# Side-chain replacements in a minibinder against a protein tyrosine phosphatase

The target was a protein tyrosine phosphatase.

Target sequence: MKVEEHLKTRVLFVCMGNICRSPTAEAVFRQQVRDAGFEQAFHIDSAGTHDYHEGEPPDERAQQAATRRGYDTRTLRARRVHERDFEHFHYILAMDKANLAILRQECPPQYSHKLGLLMQYSRRFSQGVEEVPDPYFGGRQGFEHVLNMVEEAGQELLNRICQEKNIGTSLLGKR

Starting binder sequence: QREEEYIEILEELRREFERARSIEDLREIARELYEVMREVVNNRRLRDLAYELYILLYEEYRRLRRREFR

A model of the two together, with the target as the first chain:
């Protein structure tokens, strides 16, 4: 099925450098959307609040962890958030509160409703798990932890978007 | 004042970085740096200072990890 580009739901994942957390979230969510059969209804991307890593592929450890779960991150390259992203994307989801604060300072007021934390879509958010921690300096489990968090929050994000836009519900005969 | 307090904390973290000798030393500094970063989200100057230290930690951590994995 083809969907006109202006009709796609556009989702941007944001972290600091766009080499560990946000490219992982992008790859995970893209696969979740694909597995649900809705690939043509979404445009998915990621970016960083800082440009130090522009042009770099994801961190090798992040790539290895993602590959072990069947996600492909090989073609992803780091970029900074652009002013145009705030108008273009419908969901702009930060990994942590520092990312979100920078986005809020850069975002035109008319688009501020698009900004949020990815983890607000997790059941654990109300229990105080509000951020996806930066795995870069952590031990060997940090990258697996990121994957677990983005998988759970991503699935809930997808479910909520589909309910709001009646995606898949129409295929199931919703009234 | 709060800004001065965070500048002092960041200066102490930089001194700890200069003395760091292991990946675990860097992890300890990073843990503290992340707490500062969360607390200074609304102060651009402090965010920039914290980010400068983050980049130093990033580069040193990468250098030390390469030596561990031959």
């Amino acid at each position: 099925m083809k969907v006109e580009e202006h009709l796609k739901t556009r989702v941007l994942f944001v972290c600091m450098g766009n080499i560990c957390r946000s490219p992982t979230a992008e790859a995970v969510f893209r696969q979740q959307v694909r597995d649900a059969g809705f690939e043509q209804a979404f445009h998915i991307d990621s970016a960083g609040t800082h440009d130090y890593h522009e042009g770099e592929p994801p961190d090798e450890r992040a790539q290895q962890a993602a590959t072990r779960r069947g996600y492909d991150t090989r073609t992803l390259r780091a970029r900074r958030v652009h002013e145009r992203d705030f108008e273009h994307f419908h969901y702009i989801l930060a990994m942590d509160k520092a990312n979100l604060a920078i986005l809020r300072q850069e975002c035109p007021p008319q688009y501020s409703h698009k900004l949020g934390l990815l983890m607000q879509y997790s059941r654990r958010f109300s229990q105080g798990v509000e951020e996806v921690p930066d795995p870069y300096f952590g031990g060997r489990q940090g990258f697996e932890h990121v994957l677990n968090m983005v998988e759970e929050a991503g699935q809930e994000l997808l479910n909520r978007i589909c309910q709001e836009k009646n995606i898949g519900t129409s295929l199931l005969g919703k009234r | 004042q709060r800004e001065e307090e965070y500048i002092e904390i960041l200066e102490e973290l930089r001194r700890e970085f200069e003395r760091a000798r292991s990946i675990e030393d860097l992890r300890e500094i990073a843990r503290e740096l992340y707490e500062v970063m969360r607390e200074v989200v609304n102060n651009r100057r402090l965010r920039d200072l914290a980010y400068e230290l983050y980049i130093l930690l990033y580069e040193e951590y990468r250098r030390l990890r390469r030596r561990e994995f031959r």

All structures and binding outcomes described here were predicted computationally, and none came from an assay.

(1) Relative to the starting design, Arg62Lys was predicted to bind better. Both side chains, on binder helix 3, only grazed target Tyr136. Lysine kept the positive charge in a smaller group, but the contacts did not explain the gain. This candidate became the baseline.

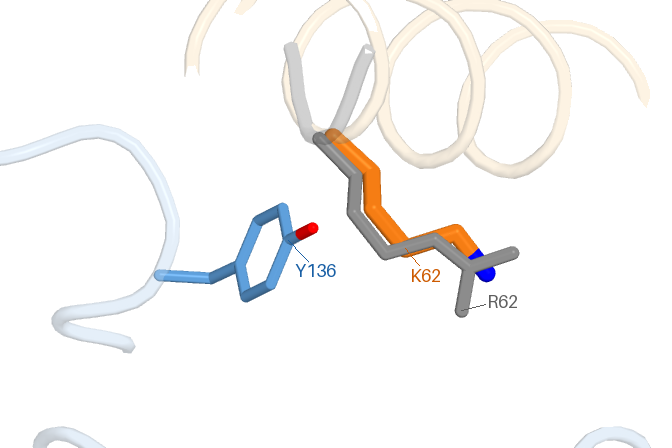
Arg62Lys beside target Tyr136, with the old side chain in gray, the new one in orange and the target residue in blue. These views use one predicted model apiece and draw its polar contacts as dashes; the description keeps to bonds found in a majority of the models.

(2) The Tyr51Lys replacement severely compromised predicted affinity. Tyr51, on binder helix 3, had rested against target Met16 and His50, whereas the lysine could not be placed with confidence. A flexible, charged chain was probably a poor substitute for a broad ring against these methionine and histidine side chains. Tyr51 was retained.

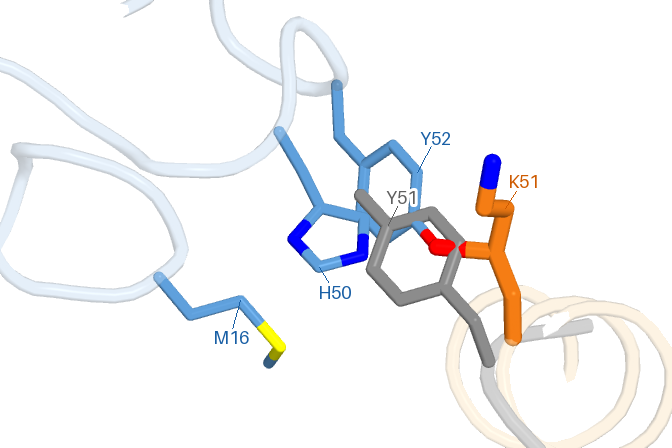
Tyr51Lys with target Met16, His50 and Tyr52.

(3) The Arg38Lys candidate looked like a large step backward in modelled binding. Arg38, on binder helix 2, formed a salt bridge with target Glu131. Lysine kept that bridge and added a contact with target Ala98, so the contacts alone did not explain the loss. Arginine's longer reach and forked guanidinium group may have paired better with the carboxylate. Arg38 was retained.

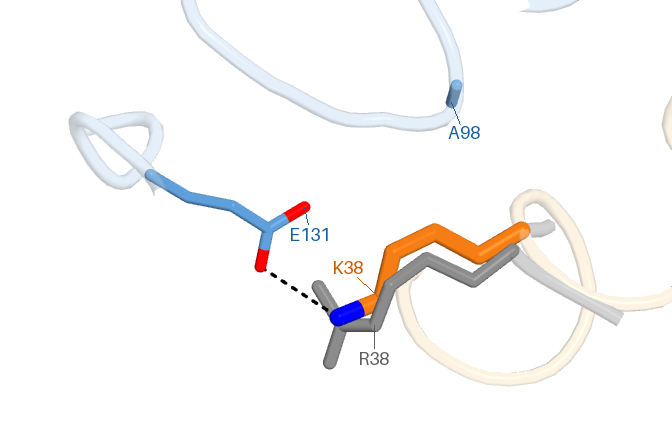
Arg38Lys with target Ala98 and Glu131.

(4) Predicted binding after Arg47Tyr was better than that of the baseline. The arginine, on binder helix 3, had lain against target Ile102 and hydrogen-bonded to target Gln105. Tyrosine gave up that bond but touched both His50 and Ile102 of the target, and binder Val41 also gained contact with Ile102. Closer packing around this nonpolar side chain plausibly outweighed the lost polar interaction. The baseline now carried Arg47Tyr/Arg62Lys.

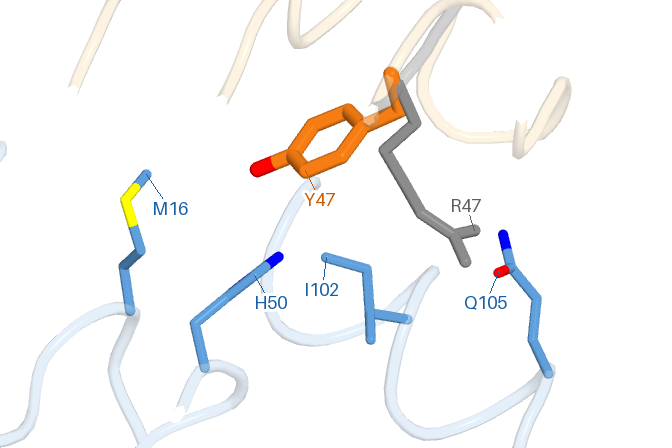
Arg47Tyr with target Met16, His50, Ile102 and Gln105.

(5) In the Arg31Ala candidate, the modelled interaction with the target was preserved. Neither residue at this position on binder helix 2 made a lasting target contact, suggesting that the long, charged side chain contributed little to binding. The replacement was not carried forward.

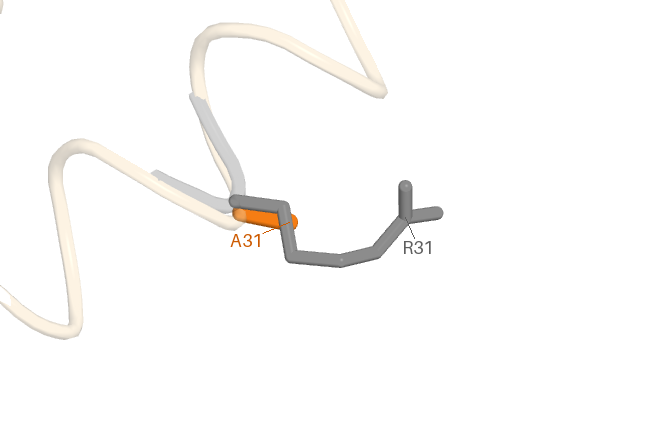
Arg31Ala, with no target residue close enough to be drawn.

(6) The expected effect of Ile55Met on affinity was strongly detrimental. Both residues, on binder helix 3, leaned on target Tyr52, but contacts elsewhere shifted. Binder Tyr34 exchanged its hydrogen bond to target Asp134 for one to Asp96 and left target Phe137. Binder Tyr58 lost its backbone hydrogen bond to target Tyr136, while binder Tyr61 gained a hydrogen bond to target Arg61. The longer, unbranched methionine may have seated the helix less well. Ile55 was retained.

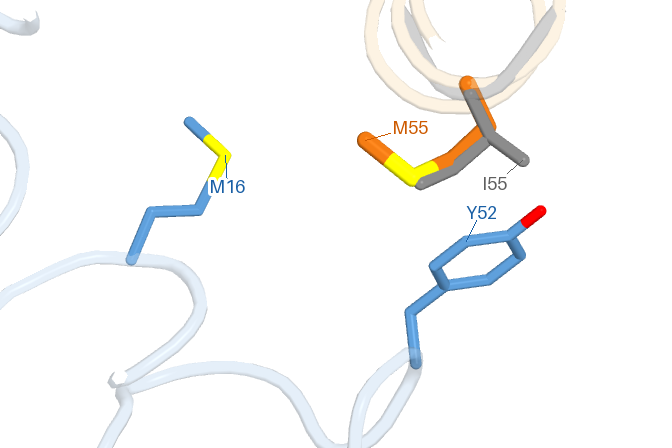
Ile55Met with target Met16 and Tyr52.

(7) Relative to the baseline, Ile7Val was predicted to bind about the same. Neither side chain, on binder helix 1, engaged the target consistently, and shortening it by one carbon appeared to be tolerated. The baseline was unchanged.

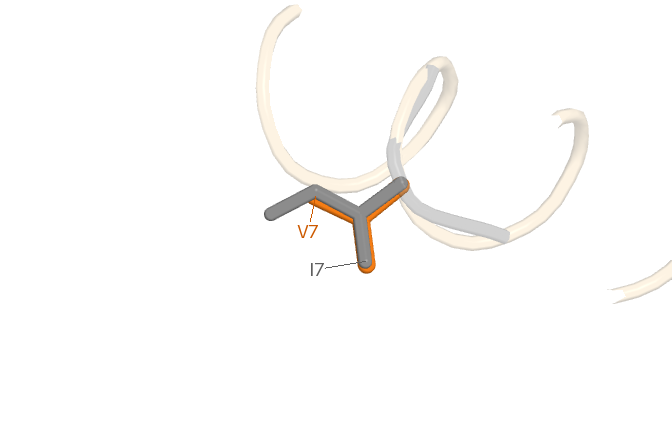
Ile7Val, with no target residue near enough to be shown.

(8) The Leu33Val replacement reduced predicted affinity, although neither residue, on binder helix 2, held a stable target contact. The neighboring Tyr34 left target Asp134 and Phe137 for Asp96, and binder Tyr47 gained a hydrogen bond to target His50. The effect was presumably indirect: valine is shorter and less suited to helices than leucine, and may have disturbed the binder's own packing. Leu33 was retained.

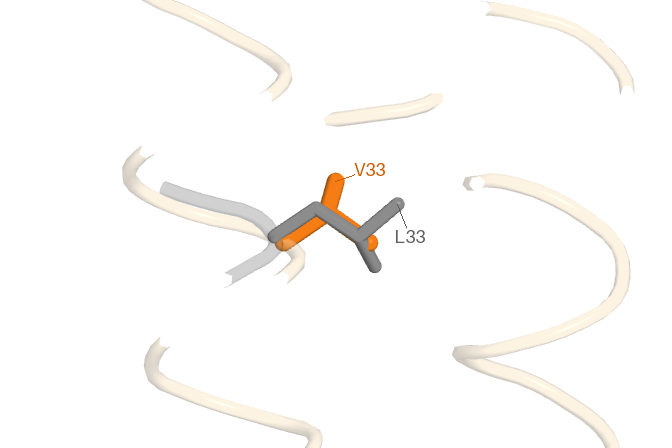
Leu33Val, with no target residue within drawing range.

(9) The Tyr58His candidate looked like a step backward in computed binding. Tyr58, on binder helix 3, had nestled among target Ile19, Tyr52, His53 and Tyr136, with a backbone hydrogen bond to the last. Histidine touched only target Tyr52, Tyr136 and Phe137. Binder Tyr54, Glu59 and Tyr61 also lost hydrogen bonds to target Asp134, Tyr52 and the Phe137 backbone, respectively. The smaller, more polar ring probably filled the site less well, and new contacts from binder Arg27, Met37 and Tyr61 apparently did not compensate. Tyr58 was retained.

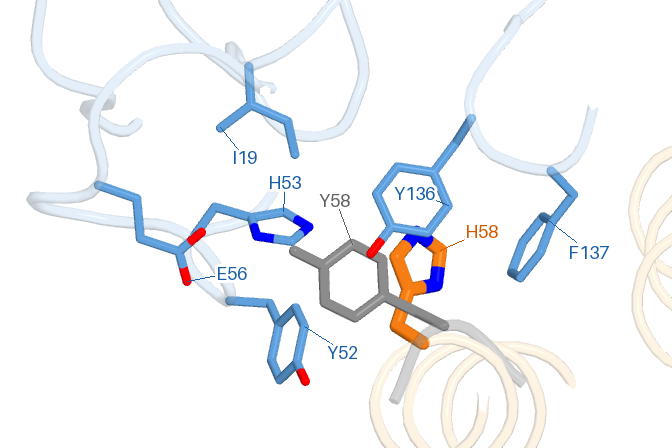
Tyr58His with target Ile19, Tyr52, His53, Glu56, Tyr136 and Phe137.

(10) Predicted binding after Tyr34Ile was on par with that of the baseline. Tyr34, on binder helix 2, had hydrogen-bonded to target Asp134 and lain against both it and Phe137, whereas isoleucine made no persistent target contact. Those interactions therefore seemed dispensable, and their loss alone was unlikely to explain candidates 6 and 8. The baseline kept Tyr34.

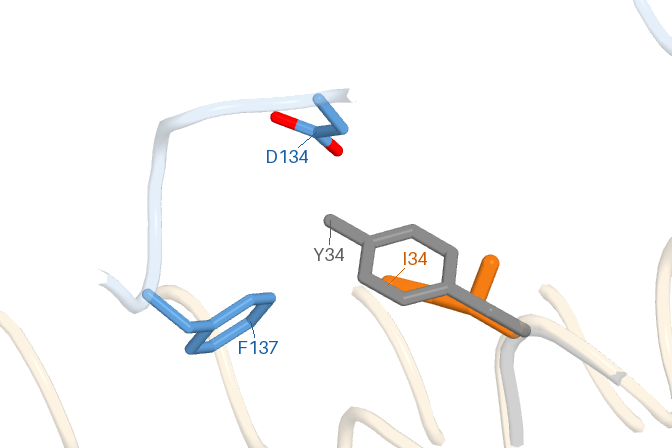
Tyr34Ile with target Asp134 and Phe137.

(11) In the Lys62Arg candidate, the modelled interaction was essentially preserved. Either side chain again only brushed target Tyr136. This replacement reversed candidate 1, now in the presence of binder Tyr47, without a matching loss, so any advantage of lysine appeared uncertain or dependent on context. The baseline kept Lys62.

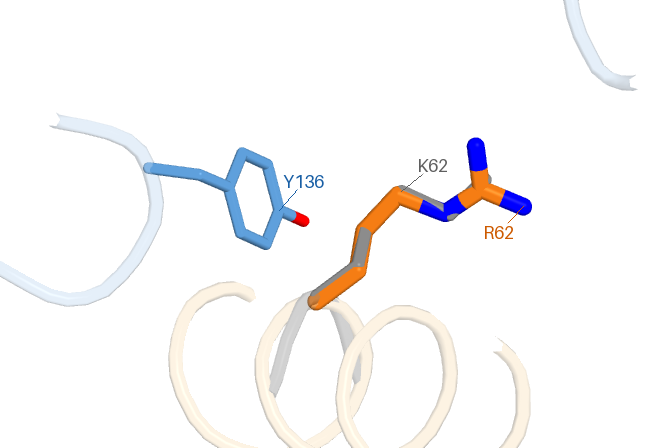
Lys62Arg with target Tyr136.

(12) No appreciable effect on affinity was expected from Ile55Leu. Leucine maintained the contact with target Tyr52, while binder Arg27 gained contact with target Gly138 and binder Tyr61 a hydrogen bond to target Arg61. Taken with the methionine result, this suggested that the position suited a compact, branched hydrophobic side chain, with either branching pattern acceptable. Ile55 stayed in the baseline.

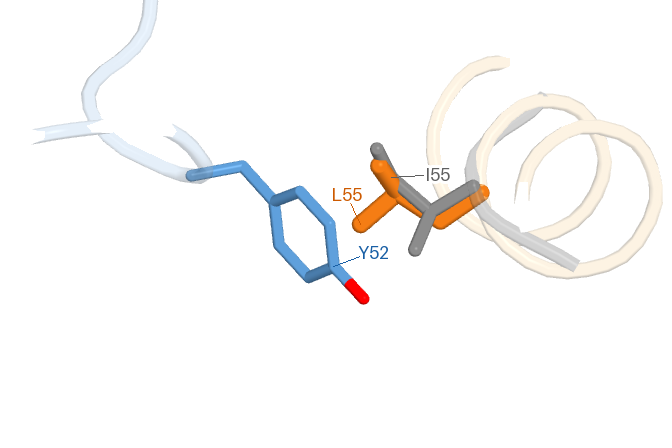
Ile55Leu with target Tyr52.

(13) Relative to the baseline, Tyr51Asp was predicted to bind far worse. Aspartate abandoned target Met16 and His50, instead touching and hydrogen-bonding to target Tyr52. Binder Tyr34 also moved from target Asp134 and Phe137 to Met16 and Asp96. Because residues of either charge fared badly at position 51, loss of the ring's packing was a likelier cause than the sign of the charge. Tyr51 was retained.

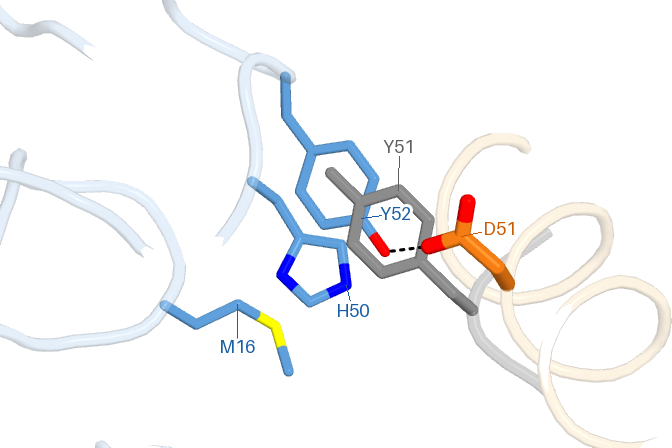
Tyr51Asp with target Met16, His50 and Tyr52.

(14) The Tyr58Thr replacement compromised predicted affinity. Threonine still touched target Tyr136 but lost the backbone hydrogen bond to it, along with the contacts to target Ile19, Tyr52 and His53. As with histidine, a smaller side chain seemed unable to span the target loops that tyrosine bridged. Tyr58 was retained.

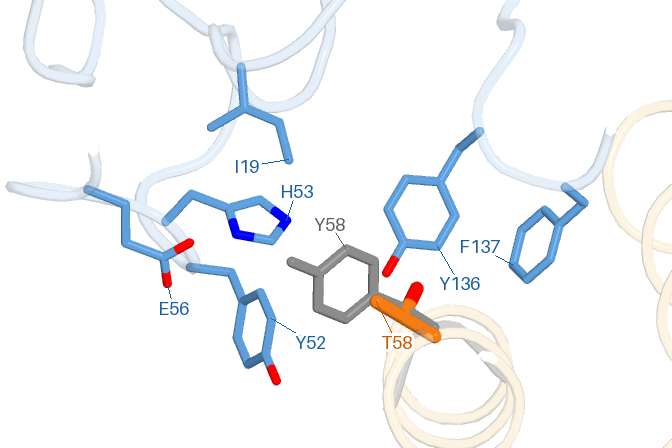
Tyr58Thr with target Ile19, Tyr52, His53, Glu56, Tyr136 and Phe137.

(15) The Arg65Lys candidate looked like a setback for modelled binding. Arg65, on binder helix 3, had lain against target Arg61 despite their like charges, whereas lysine found no stable partner on the target. Flat guanidinium groups can stack on one another, an arrangement unavailable to lysine, which may have accounted for the difference. Arg65 was retained.

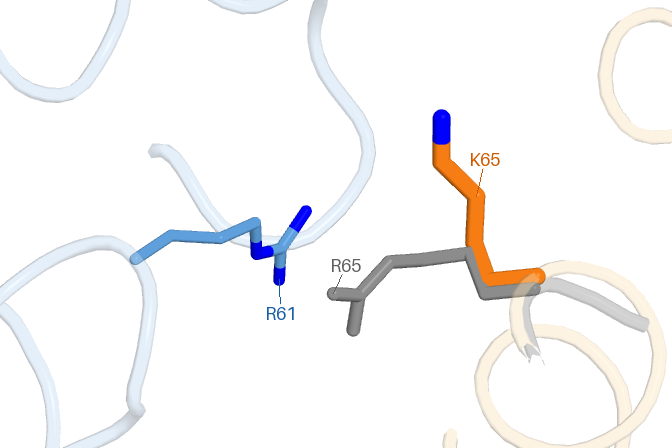
Arg65Lys with target Arg61.

The best design overall was candidate 4, carrying Arg47Tyr/Arg62Lys. It was predicted to bind far better than the starting design, and its interface was modelled with confidence.

Final binder sequence: QREEEYIEILEELRREFERARSIEDLREIARELYEVMREVVNNRRLYDLAYELYILLYEEYKRLRRREFR

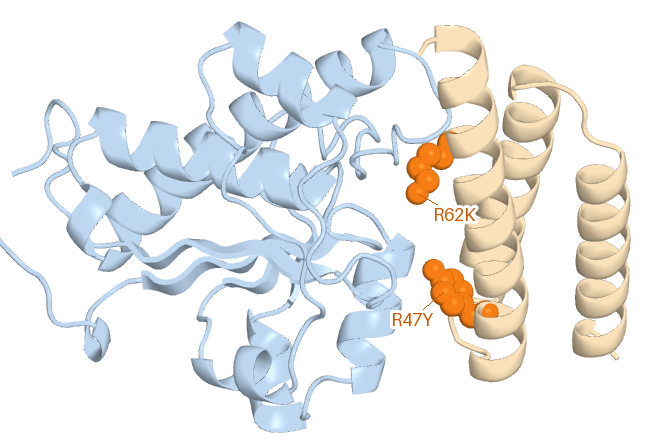
The whole final complex, with the target in pale blue, the binder in pale orange and the side chains of Arg47Tyr/Arg62Lys as orange spheres.

Overall, the predictions favored an aromatic face on binder helix 3: Tyr47 against target His50 and Ile102, Tyr51 against target Met16 and His50, and Tyr58 among target Ile19, Tyr52, His53 and Tyr136. They also favored isoleucine or leucine at binder position 55, against target Tyr52, and arginine at positions 38 and 65, facing target Glu131 and Arg61. Binder Arg27, Ala30, Tyr54, Leu57 and Tyr61 surrounded target Phe137, and binder Val41 met target Ala98, Ala101 and Ile102, but these positions were never varied. Binder positions 7, 31 and 34 tolerated the replacements tried, and lysine was at least as good as arginine at 62. The predictions disfavored charged residues at 51, methionine at 55 and lysine at 38 most strongly, followed by smaller side chains at 58, lysine at 65 and valine at 33.